Student: The target is a DksA/TraR C4-type zinc finger protein from Actinomycetota, possibly just one domain.

Its sequence: MSDDVREVLLAKQREIASRAADMTAAPDSTGGISFGKRVGDGTSIAVERLTQVAAHQQLLQQAEEIERALVKLDEGTYGVCDACGADIPEGRLEIHPWAILCVPCASDD

The starting antibody Fv: VH: EVKLEESGGGLVQPGGSMKLSCVASRFTFSEYPMNWVRQSPEKGLEWVAQILSKQRGGATHYAESVKGRFTISRDDSKSSVYLQMNNLRAEDTGIYYCTGGPSLNWGQGTLVTVSA VL: DIVMTQAAPSVPVTPGESVSISCRSSKSLFIYNGKYLLYWFLQRPGQSPQLLIYRASKRDSGVPDRFSGSGSGTAFTLRISRVEAEDVGVYYCMQSYSARKTFGAGTKLELK

Here is the predicted structure of the unmutated complex.
Amino acid sequence: MSDDVREVLLAKQREIASRAADMTAAPDSTGGISFGKRVGDGTSIAVERLTQVAAHQQLLQQAEEIERALVKLDEGTYGVCDACGADIPEGRLEIHPWAILCVPCASDD
Amino acid sequence: EVKLEESGGGLVQPGGSMKLSCVASRFTFSEYPMNWVRQSPEKGLEWVAQILSKQRGGATHYAESVKGRFTISRDDSKSSVYLQMNNLRAEDTGIYYCTGGPSLNWGQGTLVTVSA
Amino acid sequence: DIVMTQAAPSVPVTPGESVSISCRSSKSLFIYNGKYLLYWFLQRPGQSPQLLIYRASKRDSGVPDRFSGSGSGTAFTLRISRVEAEDVGVYYCMQSYSARKTFGAGTKLELK
């Protein structure tokens, strides 16, 4: 009955975990020692790291939401807003099967 | 403003049956789960039962202490939720509230007394 | 079932003082993004419970800003600053993480 939704959620969970792991993997970008780092490189690296931290945190938040959606599926409350108890619109669930809040409650954040 | 009004409480003997009603107004009742919560001096506030919207399959959940004896149901055309209570025991005595809606609203409650 | 514990059955307070009421859950109430399905209700004498705080930290509409909620995981606190006579009553925490909701035993606020 909910097997299709569960499979979608599990597949998305694996995708998010893989992407998160790729972002935290330490790349072995060179076999040698970088000597004389450029000033522009240092600034560019700092900006790039802040962007990566924000992106990684967004993936972790999405993983949390998927995990909650799976719990609700097991409990029989999937599709009910965690904040206000209203139904989550079917259209929202079609686009974001992991949604745990209705649109108004999600916007409150 | 959202309004919830319970009715149907009263005095009943152990082993008896009783049906509570709750009428809701001023929100889209059919889109919300509804709950019954009871209150007694000995146990405080105790959640009793929940029914989800028809769109969510009308799934029901019960506290272990009432499972098999109580049945929650709803009639969206009357904006009403019901609690059928069978095989009542003294420990079922309390004020029964219906709760739900957009602000987790509570009715005034209806008193159920189970006494020989 | 998730057990909700309010260790203090009552808390005496002098008007104008601040108090904190504690609630602990037997399981984390975390859902995502720092949000927890923990609620605080006040039941004044002779009245039905009324919502004060939802999702651990958000005040319901019309609730004075001297009420605030905090906490995470399994430990939560309701803080009432500058307590007034109208704050007398019993405070309950409730979890809605599970469909099988549970309440704490309540903490009675007493003015003295």
């Amino acid at each position: 009955m909910s097997d299709d939704v569960r499979e979608v959620l599990l597949a998305k969970q694996r995708e998010i975990a893989s992407r998160a792991a790729d972002m935290t993997a330490a790349p072995d970008s060179t076999g040698g020692i970088s000597f004389g780092k450029r000033v522009g490189d240092g600034t560019s690296i700092a900006v790039e790291r802040l962007t990566q931290v924000a992106a990684h945190q967004q993936l972790l938040q999405q993983a949390e939401e998927i995990e909650r959606a799976l719990v609700k599926l097991d409990e029989g409350t999937y599709g009910v807003c965690d904040a206000c108890g209203a139904d989550i619109p079917e259209g929202r669930l079609e686009i974001h099967p992991w949604a745990i809040l209705c649109v108004p409650c999600a916007s409150d954040d | 403003e959202v309004k919830l009004e319970e009715s149907g409480g009263g005095l009943v003997q152990p082993g008896g049956s009783m049906k509570l009603s709750c009428v809701a107004s001023r929100f889209t009742f059919s889109e919300y789960p509804m709950n019954w919560v009871r209150q007694s001096p000995e146990k405080g506030l105790e959640w009793v039962a929940q029914i989800l919207s028809k769109q969510r399959g009308g799934a029901t959940h019960y506290a272990e202490s009432v499972k098999g004896r109580f049945t929650i149901s709803r009639d969206d055309s009357k904006s009403s939720v019901y609690l059928q209570m069978n095989n009542l025991r003294a420990e079922d005595t309390g004020i029964y509230y219906c709760t739900g809606g957009p602000s987790l609203n509570w009715g005034q409650g209806t008193l159920v007394t189970v006494s020989a | 079932d998730i057990v909700m514990t309010q260790a203090a059955p009552s808390v005496p307070v002098t008007p104008g003082e601040s108090v904190s009421i504690s609630c602990r859950s037997s399981k984390s109430l975390f859902i995502y993004n720092g949000k927890y399905l923990l609620y605080w209700f006040l039941q004044r004498p002779g009245q039905s419970p009324q919502l004060l705080i939802y999702r651990a930290s958000k005040r319901d509409s019309g609730v004075p800003d001297r009420f605030s909620g905090s906490g995470s995981g399994t430990a939560f606190t309701l803080r009432i600053s500058r307590v007034e006579a109208e704050d007398v009553g019993v405070y309950y925490c409730m979890q809605s993480y599970s469909a099988r909701k549970t309440f704490g035993a309540g903490t009675k606020l007493e003015l003295k």

What is the site like?

Tutor: It is largely acidic, spanning a helix from Q61 to E75, the following loop through D87, and residues near the C-terminus. Numbering is sequential along each chain; antibody residues carry VH or VL, and unprefixed residues are the target's. All structures and binding changes here are computed, with no measurement to confirm them.

Student: What is expected of VH G58S/VL Y32V?

Tutor: Binding likely improves, making this the working design. In CDR-L1, the smaller VL V32 still meets E64, E65 and I100 but releases L101. VH S58 has no stable contact, yet nearby VH Q55 and VH R56 gain hydrogen bonds to the backbone of I88 and Y78. Better seating of CDR-H2 may outweigh a lost salt bridge between VL R55 and D109.

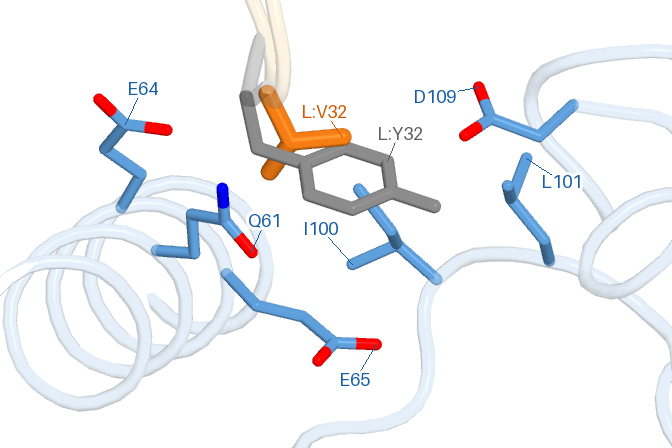
VL Y32V near E64, E65, I100 and L101, with the old side chain gray, the new orange and target residues blue. Here and below, any dashes link polar atoms that lie close in one sampled model; the text counts only contacts that most of the models share.

Student: Is binding gained or reduced with VH R56W/VL Y39L?

Tutor: Reduced, the prediction says. VH W56 lies against Y78, G79 and L93 but cannot keep arginine's salt bridge to E90. VL L39 also loses tyrosine's faint touch on D82 and A83.

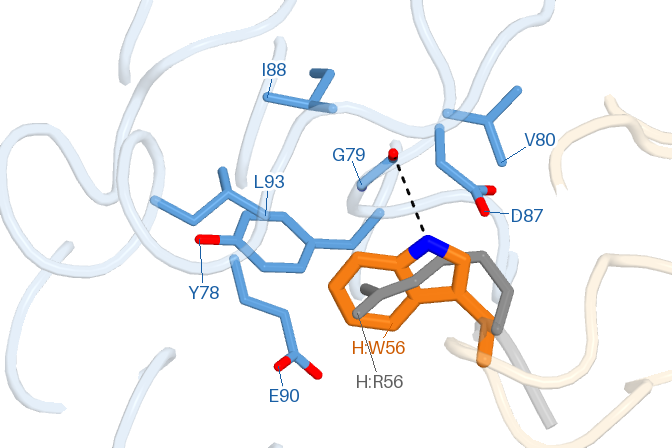
VH R56W near Y78, G79, E90 and L93.

Student: Would binding suffer with VH S53K/VL Y97W?

Tutor: Yes, severely in the model. VH K53 turns a hydrogen bond with D87 into a salt bridge, and VL W97 in CDR-L3 adds V71. However, CDR-H1 loses its hold on G85, A86 and D87, perhaps displaced by the longer lysine.

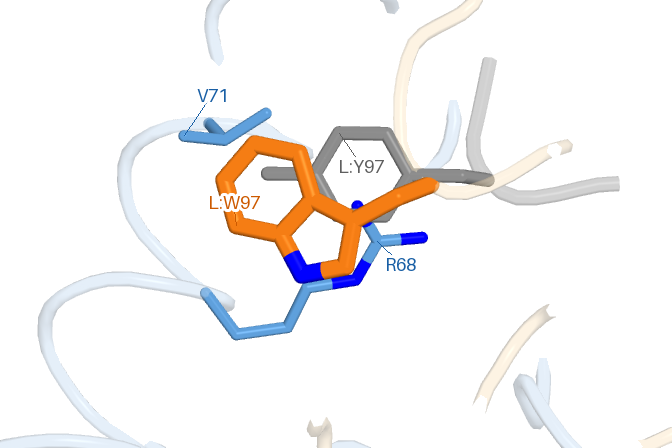
VL Y97W beside R68 and V71.

Student: Where does VL N33L/L37Y stand?

Tutor: Far behind the working design, as predicted. VL N33 normally meets Q61 and E64, and VL L37 rests on D82. The mutant has no reliable modelled placement, so its contacts offer no explanation.

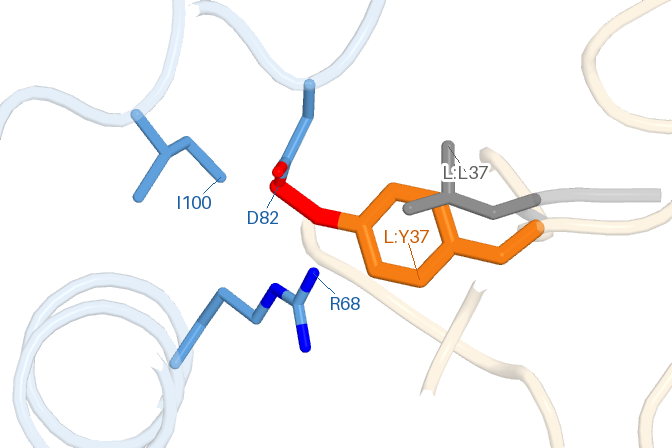
VL L37Y with R68, D82 and I100.

Student: What is the outlook for VH Q55N/VL V32Y/VL L37I?

Tutor: Binding is likely impaired. VL Y32 recovers L101 and VL I37 keeps D82, but VH N55 only brushes D87. Asparagine, a carbon shorter than glutamine, seems unable to reach E90 or the I88 backbone.

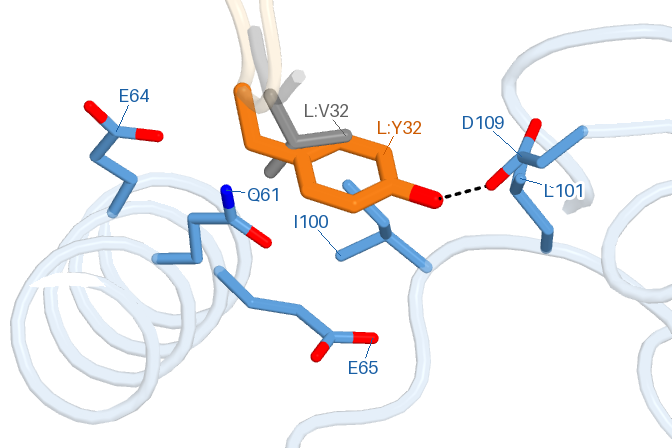
VL V32Y near E64, E65, I100 and L101.

Student: Does VL L37I/R55H gain or lose?

Tutor: It loses predicted affinity. VL I37 retains D82, and VL H55 in CDR-L2 keeps A83 while adding a hydrogen bond to the D82 backbone. These contacts don't explain the drop, though losing positive charge near an acidic surface might.

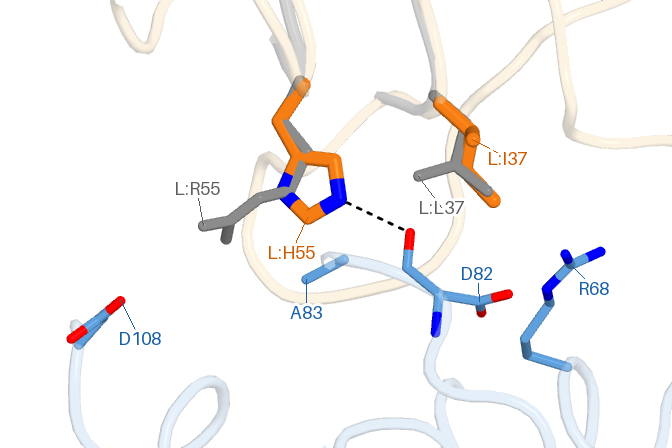
VL L37I/R55H around D82 and A83.

Student: Would VH L52E/G101D hurt binding?

Tutor: Yes, a large loss is predicted. VH E52 abandons leucine's hydrophobic contact with V80, VH D101 in CDR-H3 merely grazes C84 and G85, and backbone bonds to D87 and I88 disappear. Added carboxylates plausibly suit this acidic site poorly.

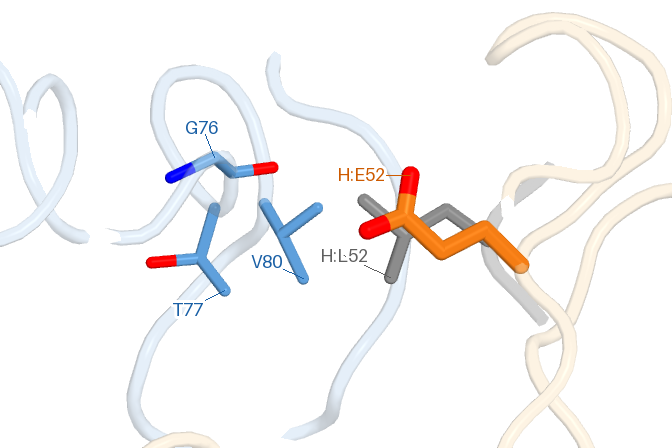
VH L52E near G76, T77 and V80.

Student: How does VL I31W/R55K compare?

Tutor: About level in predicted binding, so the working design stays. VL W31 adds L101 and a hydrogen bond to D82, while VL K55 slackens on A83. VL L37 also leaves D82 and VL Y97 stops packing against R68, so gains and losses may cancel.

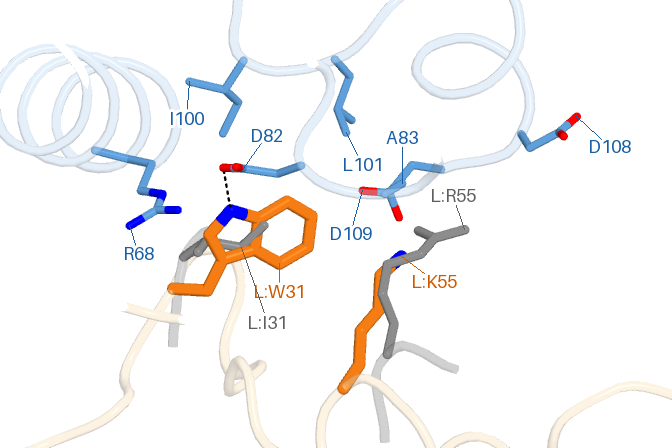
VL I31W/R55K near R68, D82, A83 and L101.

Student: What should I expect from VL N33L/Y97D/S98N?

Tutor: Likely much weaker binding. VL L33 moves from Q61 and E64 to L101 and A106. VL D97 keeps its backbone bond to R68 but loses the ring's packing, and VL N98 forfeits serine's hydrogen bond to E75. The grip on the helix appears to slip.

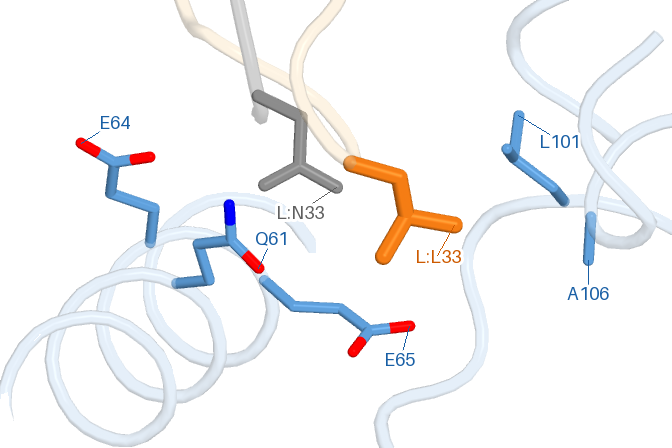
VL N33L with Q61, E64, L101 and A106.

Student: Is binding gained or reduced with VH S30D/VL L37Y/VL S98H?

Tutor: Sharply reduced, by prediction. The replaced positions keep their partners, but VL I31 loses D82 and VL Y97 loses packing on R68. Bulkier side chains may disturb their neighbours, and VH D30 brings negative charge close to D87.

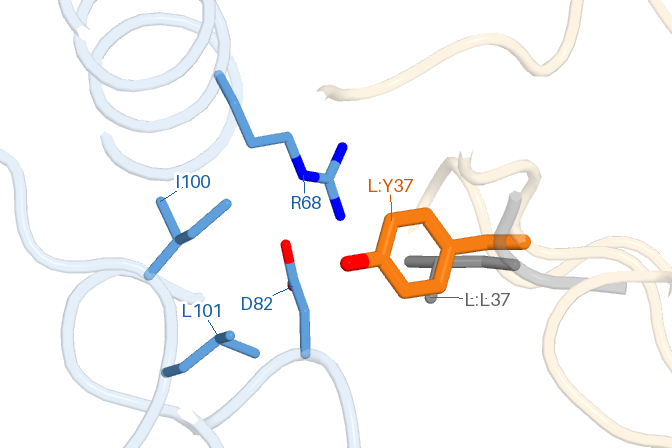
VL L37Y near R68 and D82.

Student: Would binding suffer with VL L37K/Y39Q/Y97I?

Tutor: Yes, according to the model. VL K37 adds a hydrogen bond to the D82 backbone, but VL Q39 has no lasting contact and VL I97 no longer packs against R68. A flat ring may suit arginine better than a branched chain does.

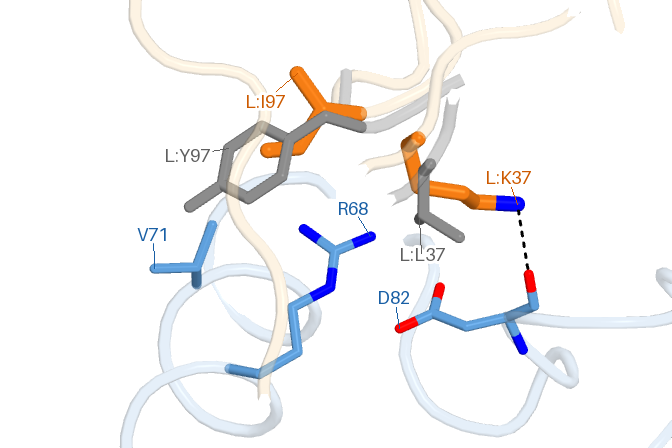
VL L37K/Y97I near R68, V71 and D82.

Student: Where does VH L52F/VL I31Y land?

Tutor: Far behind in predicted binding. VL Y31 keeps isoleucine's partners, and VH F52 adds G76 and T77 to V80. Yet CDR-H2 loses its bonds to the Y78 and I88 backbones, suggesting that the rigid ring shifts the loop.

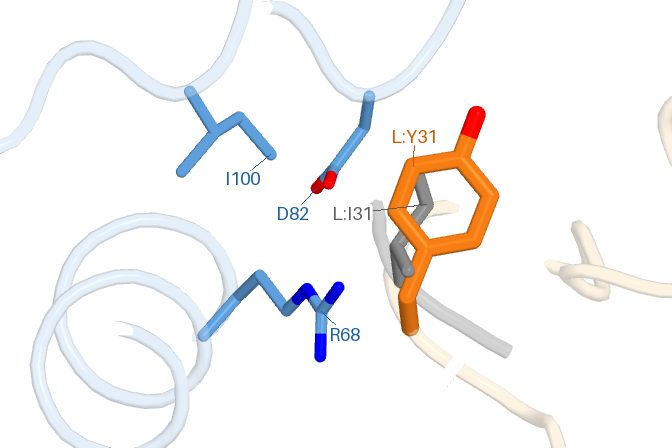
VL I31Y among R68, D82 and I100.

Student: What is the forecast for VH E31Y/VH S53R/VL K35V?

Tutor: Binding is likely greatly impaired, though no trustworthy placement emerges to show why. In the working design, the VH E31 backbone and VH S53 both hydrogen-bond to D87, so crowding there is possible. VL K35 only skims D109.

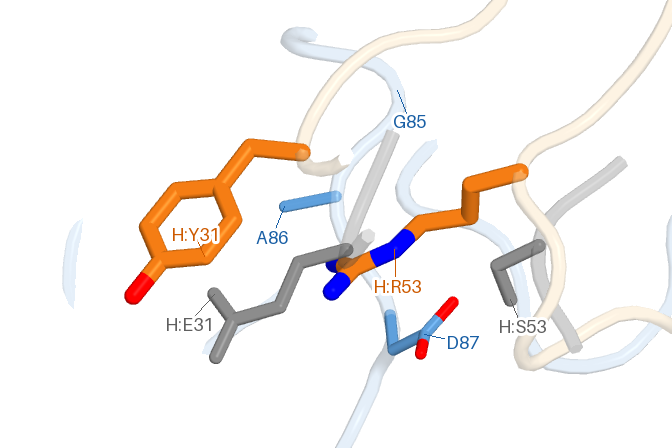
VH E31Y/S53R with G85, A86 and D87.

Student: Does VH P102K/VL F30H gain or lose?

Tutor: It gains predicted affinity and becomes the working design. VH K102 reaches C84, where proline had no stable contact, and VL H30 keeps phenylalanine's contact with E64. Added positive charge or a more polar ring beside glutamate could help; their shares can't be separated.

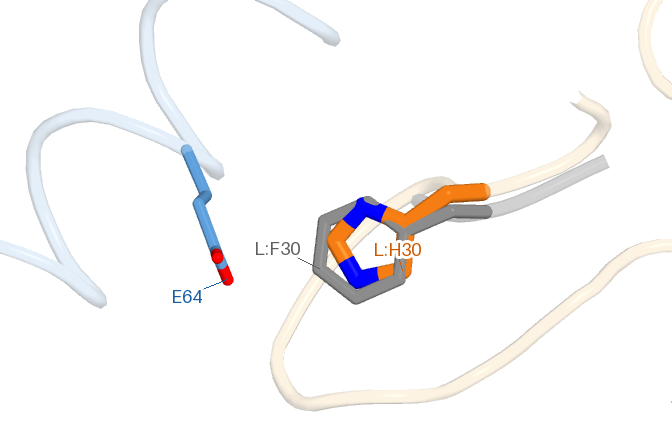
VL F30H beside E64.

Student: Would VL N33E/Y97N hurt binding?

Tutor: Yes, heavily in the prediction. VL E33 keeps asparagine's contacts but sets an acid near E64. VL N97 gives up packing against R68 and V71, and VL S98 loses its bond to E75, which probably loosens the hold on the helix.

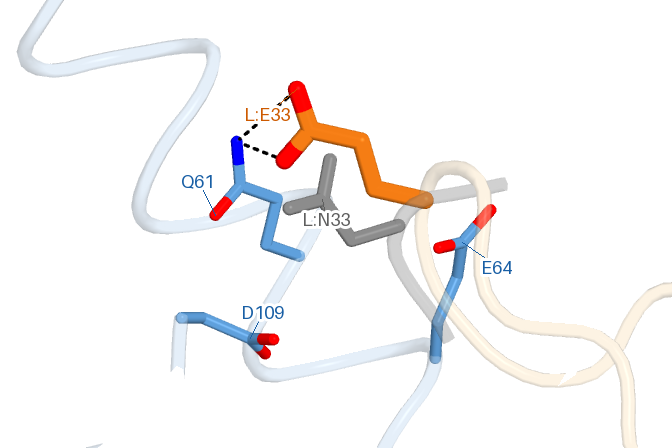
VL N33E near Q61 and E64.

Student: Where does VH T28P/P33L/L52M stand?

Tutor: Ahead in predicted binding, so all these replacements join the working design. VH L33 adds V80 and a backbone hydrogen bond to G85, plausibly using the amide hydrogen that proline lacks. Flexible VH M52 covers T77 as well as V80, while VH P28 makes no lasting contact. No single replacement can take the credit.

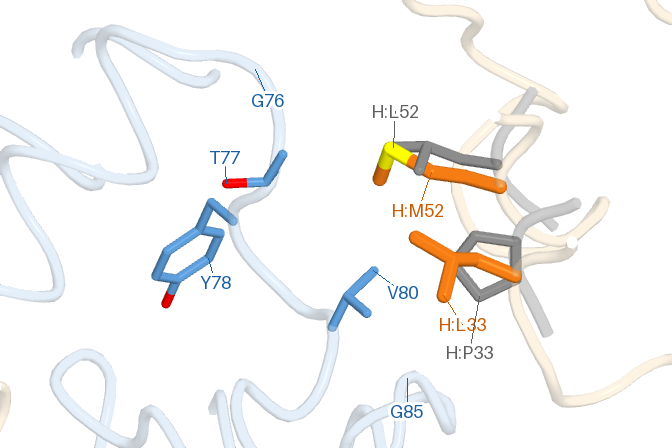
VH P33L/L52M around T77, V80 and G85.

Student: What is expected of VH S53H/VL R55Y?

Tutor: Binding is likely impaired. VL R55 by now forms a salt bridge and hydrogen bond with D108, which tyrosine trades for contact with A83. VH H53 keeps the D87 bond and adds V80, but VH Q55 loses I88. Both lost charge and added bulk may matter.

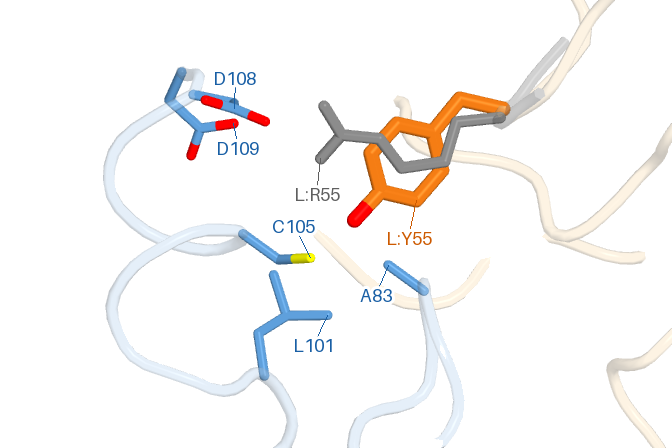
VL R55Y near A83 and D108.

Student: Is binding gained or reduced with VH E31P/VH R56Y/VL N33Y?

Tutor: Reduced, the model indicates. VH P31 keeps the backbone bond to D87, and VL Y33 adds a hydrogen bond to E65. VH Y56 bonds to the G79 and I88 backbones but, like tryptophan, sacrifices the E90 salt bridge, a plausible cost.

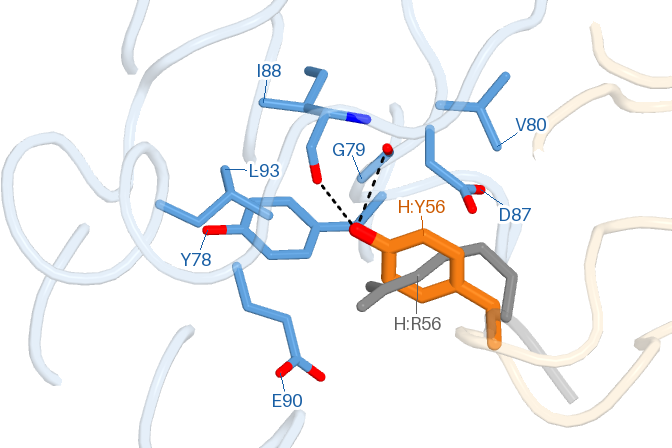
VH R56Y near G79, D87, I88 and E90.

Student: Which design is best overall?

Tutor: The one carrying VH T28P/P33L/L52M/G58S/P102K and VL F30H/Y32V. It is predicted to bind far better than the start, with a confidently modelled interface.

Its sequence: VH: EVKLEESGGGLVQPGGSMKLSCVASRFPFSEYLMNWVRQSPEKGLEWVAQIMSKQRGSATHYAESVKGRFTISRDDSKSSVYLQMNNLRAEDTGIYYCTGGKSLNWGQGTLVTVSA VL: DIVMTQAAPSVPVTPGESVSISCRSSKSLHIVNGKYLLYWFLQRPGQSPQLLIYRASKRDSGVPDRFSGSGSGTAFTLRISRVEAEDVGVYYCMQSYSARKTFGAGTKLELK

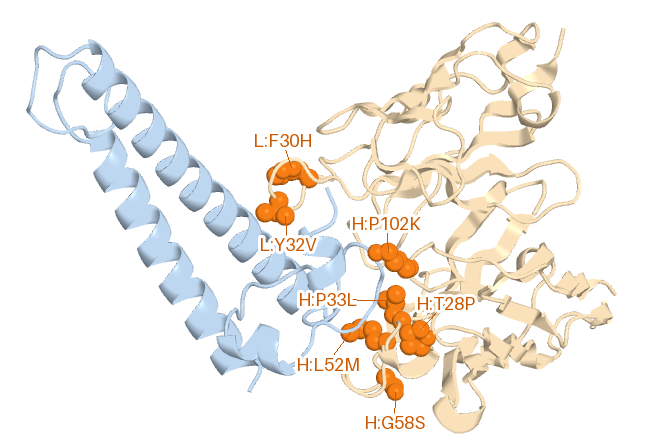
The final complex, with the target pale blue, the binder pale orange and side chains that differ from the start as orange spheres.

Student: So what does this target want from a binder?

Tutor: Along its loop, the predictions favor nonaromatic hydrophobic side chains at VH 33 and VH 52 over V80, backbone bonds from CDR-H1 to G85 and D87, and small, polar VH S53 at D87. They also favor long side chains: VH Q55 reaching I88, VH R56 pairing with E90 and VH K102 meeting C84.

On the helix, they favor VL H30, compact VL V32 and neutral VL N33 around E64, VL Y97 against R68, and VL S98 at E75. VL L37 suits D82, and a positive charge at VL 55 suits the acidic tail.

Since replacements always come in groups, these preferences are inferences. The predictions argue against adding acids, enlarging VH 53, placing rings at VH 52, VH 56 or VL 37, and accepting a new contact at the expense of the existing backbone hydrogen bonds.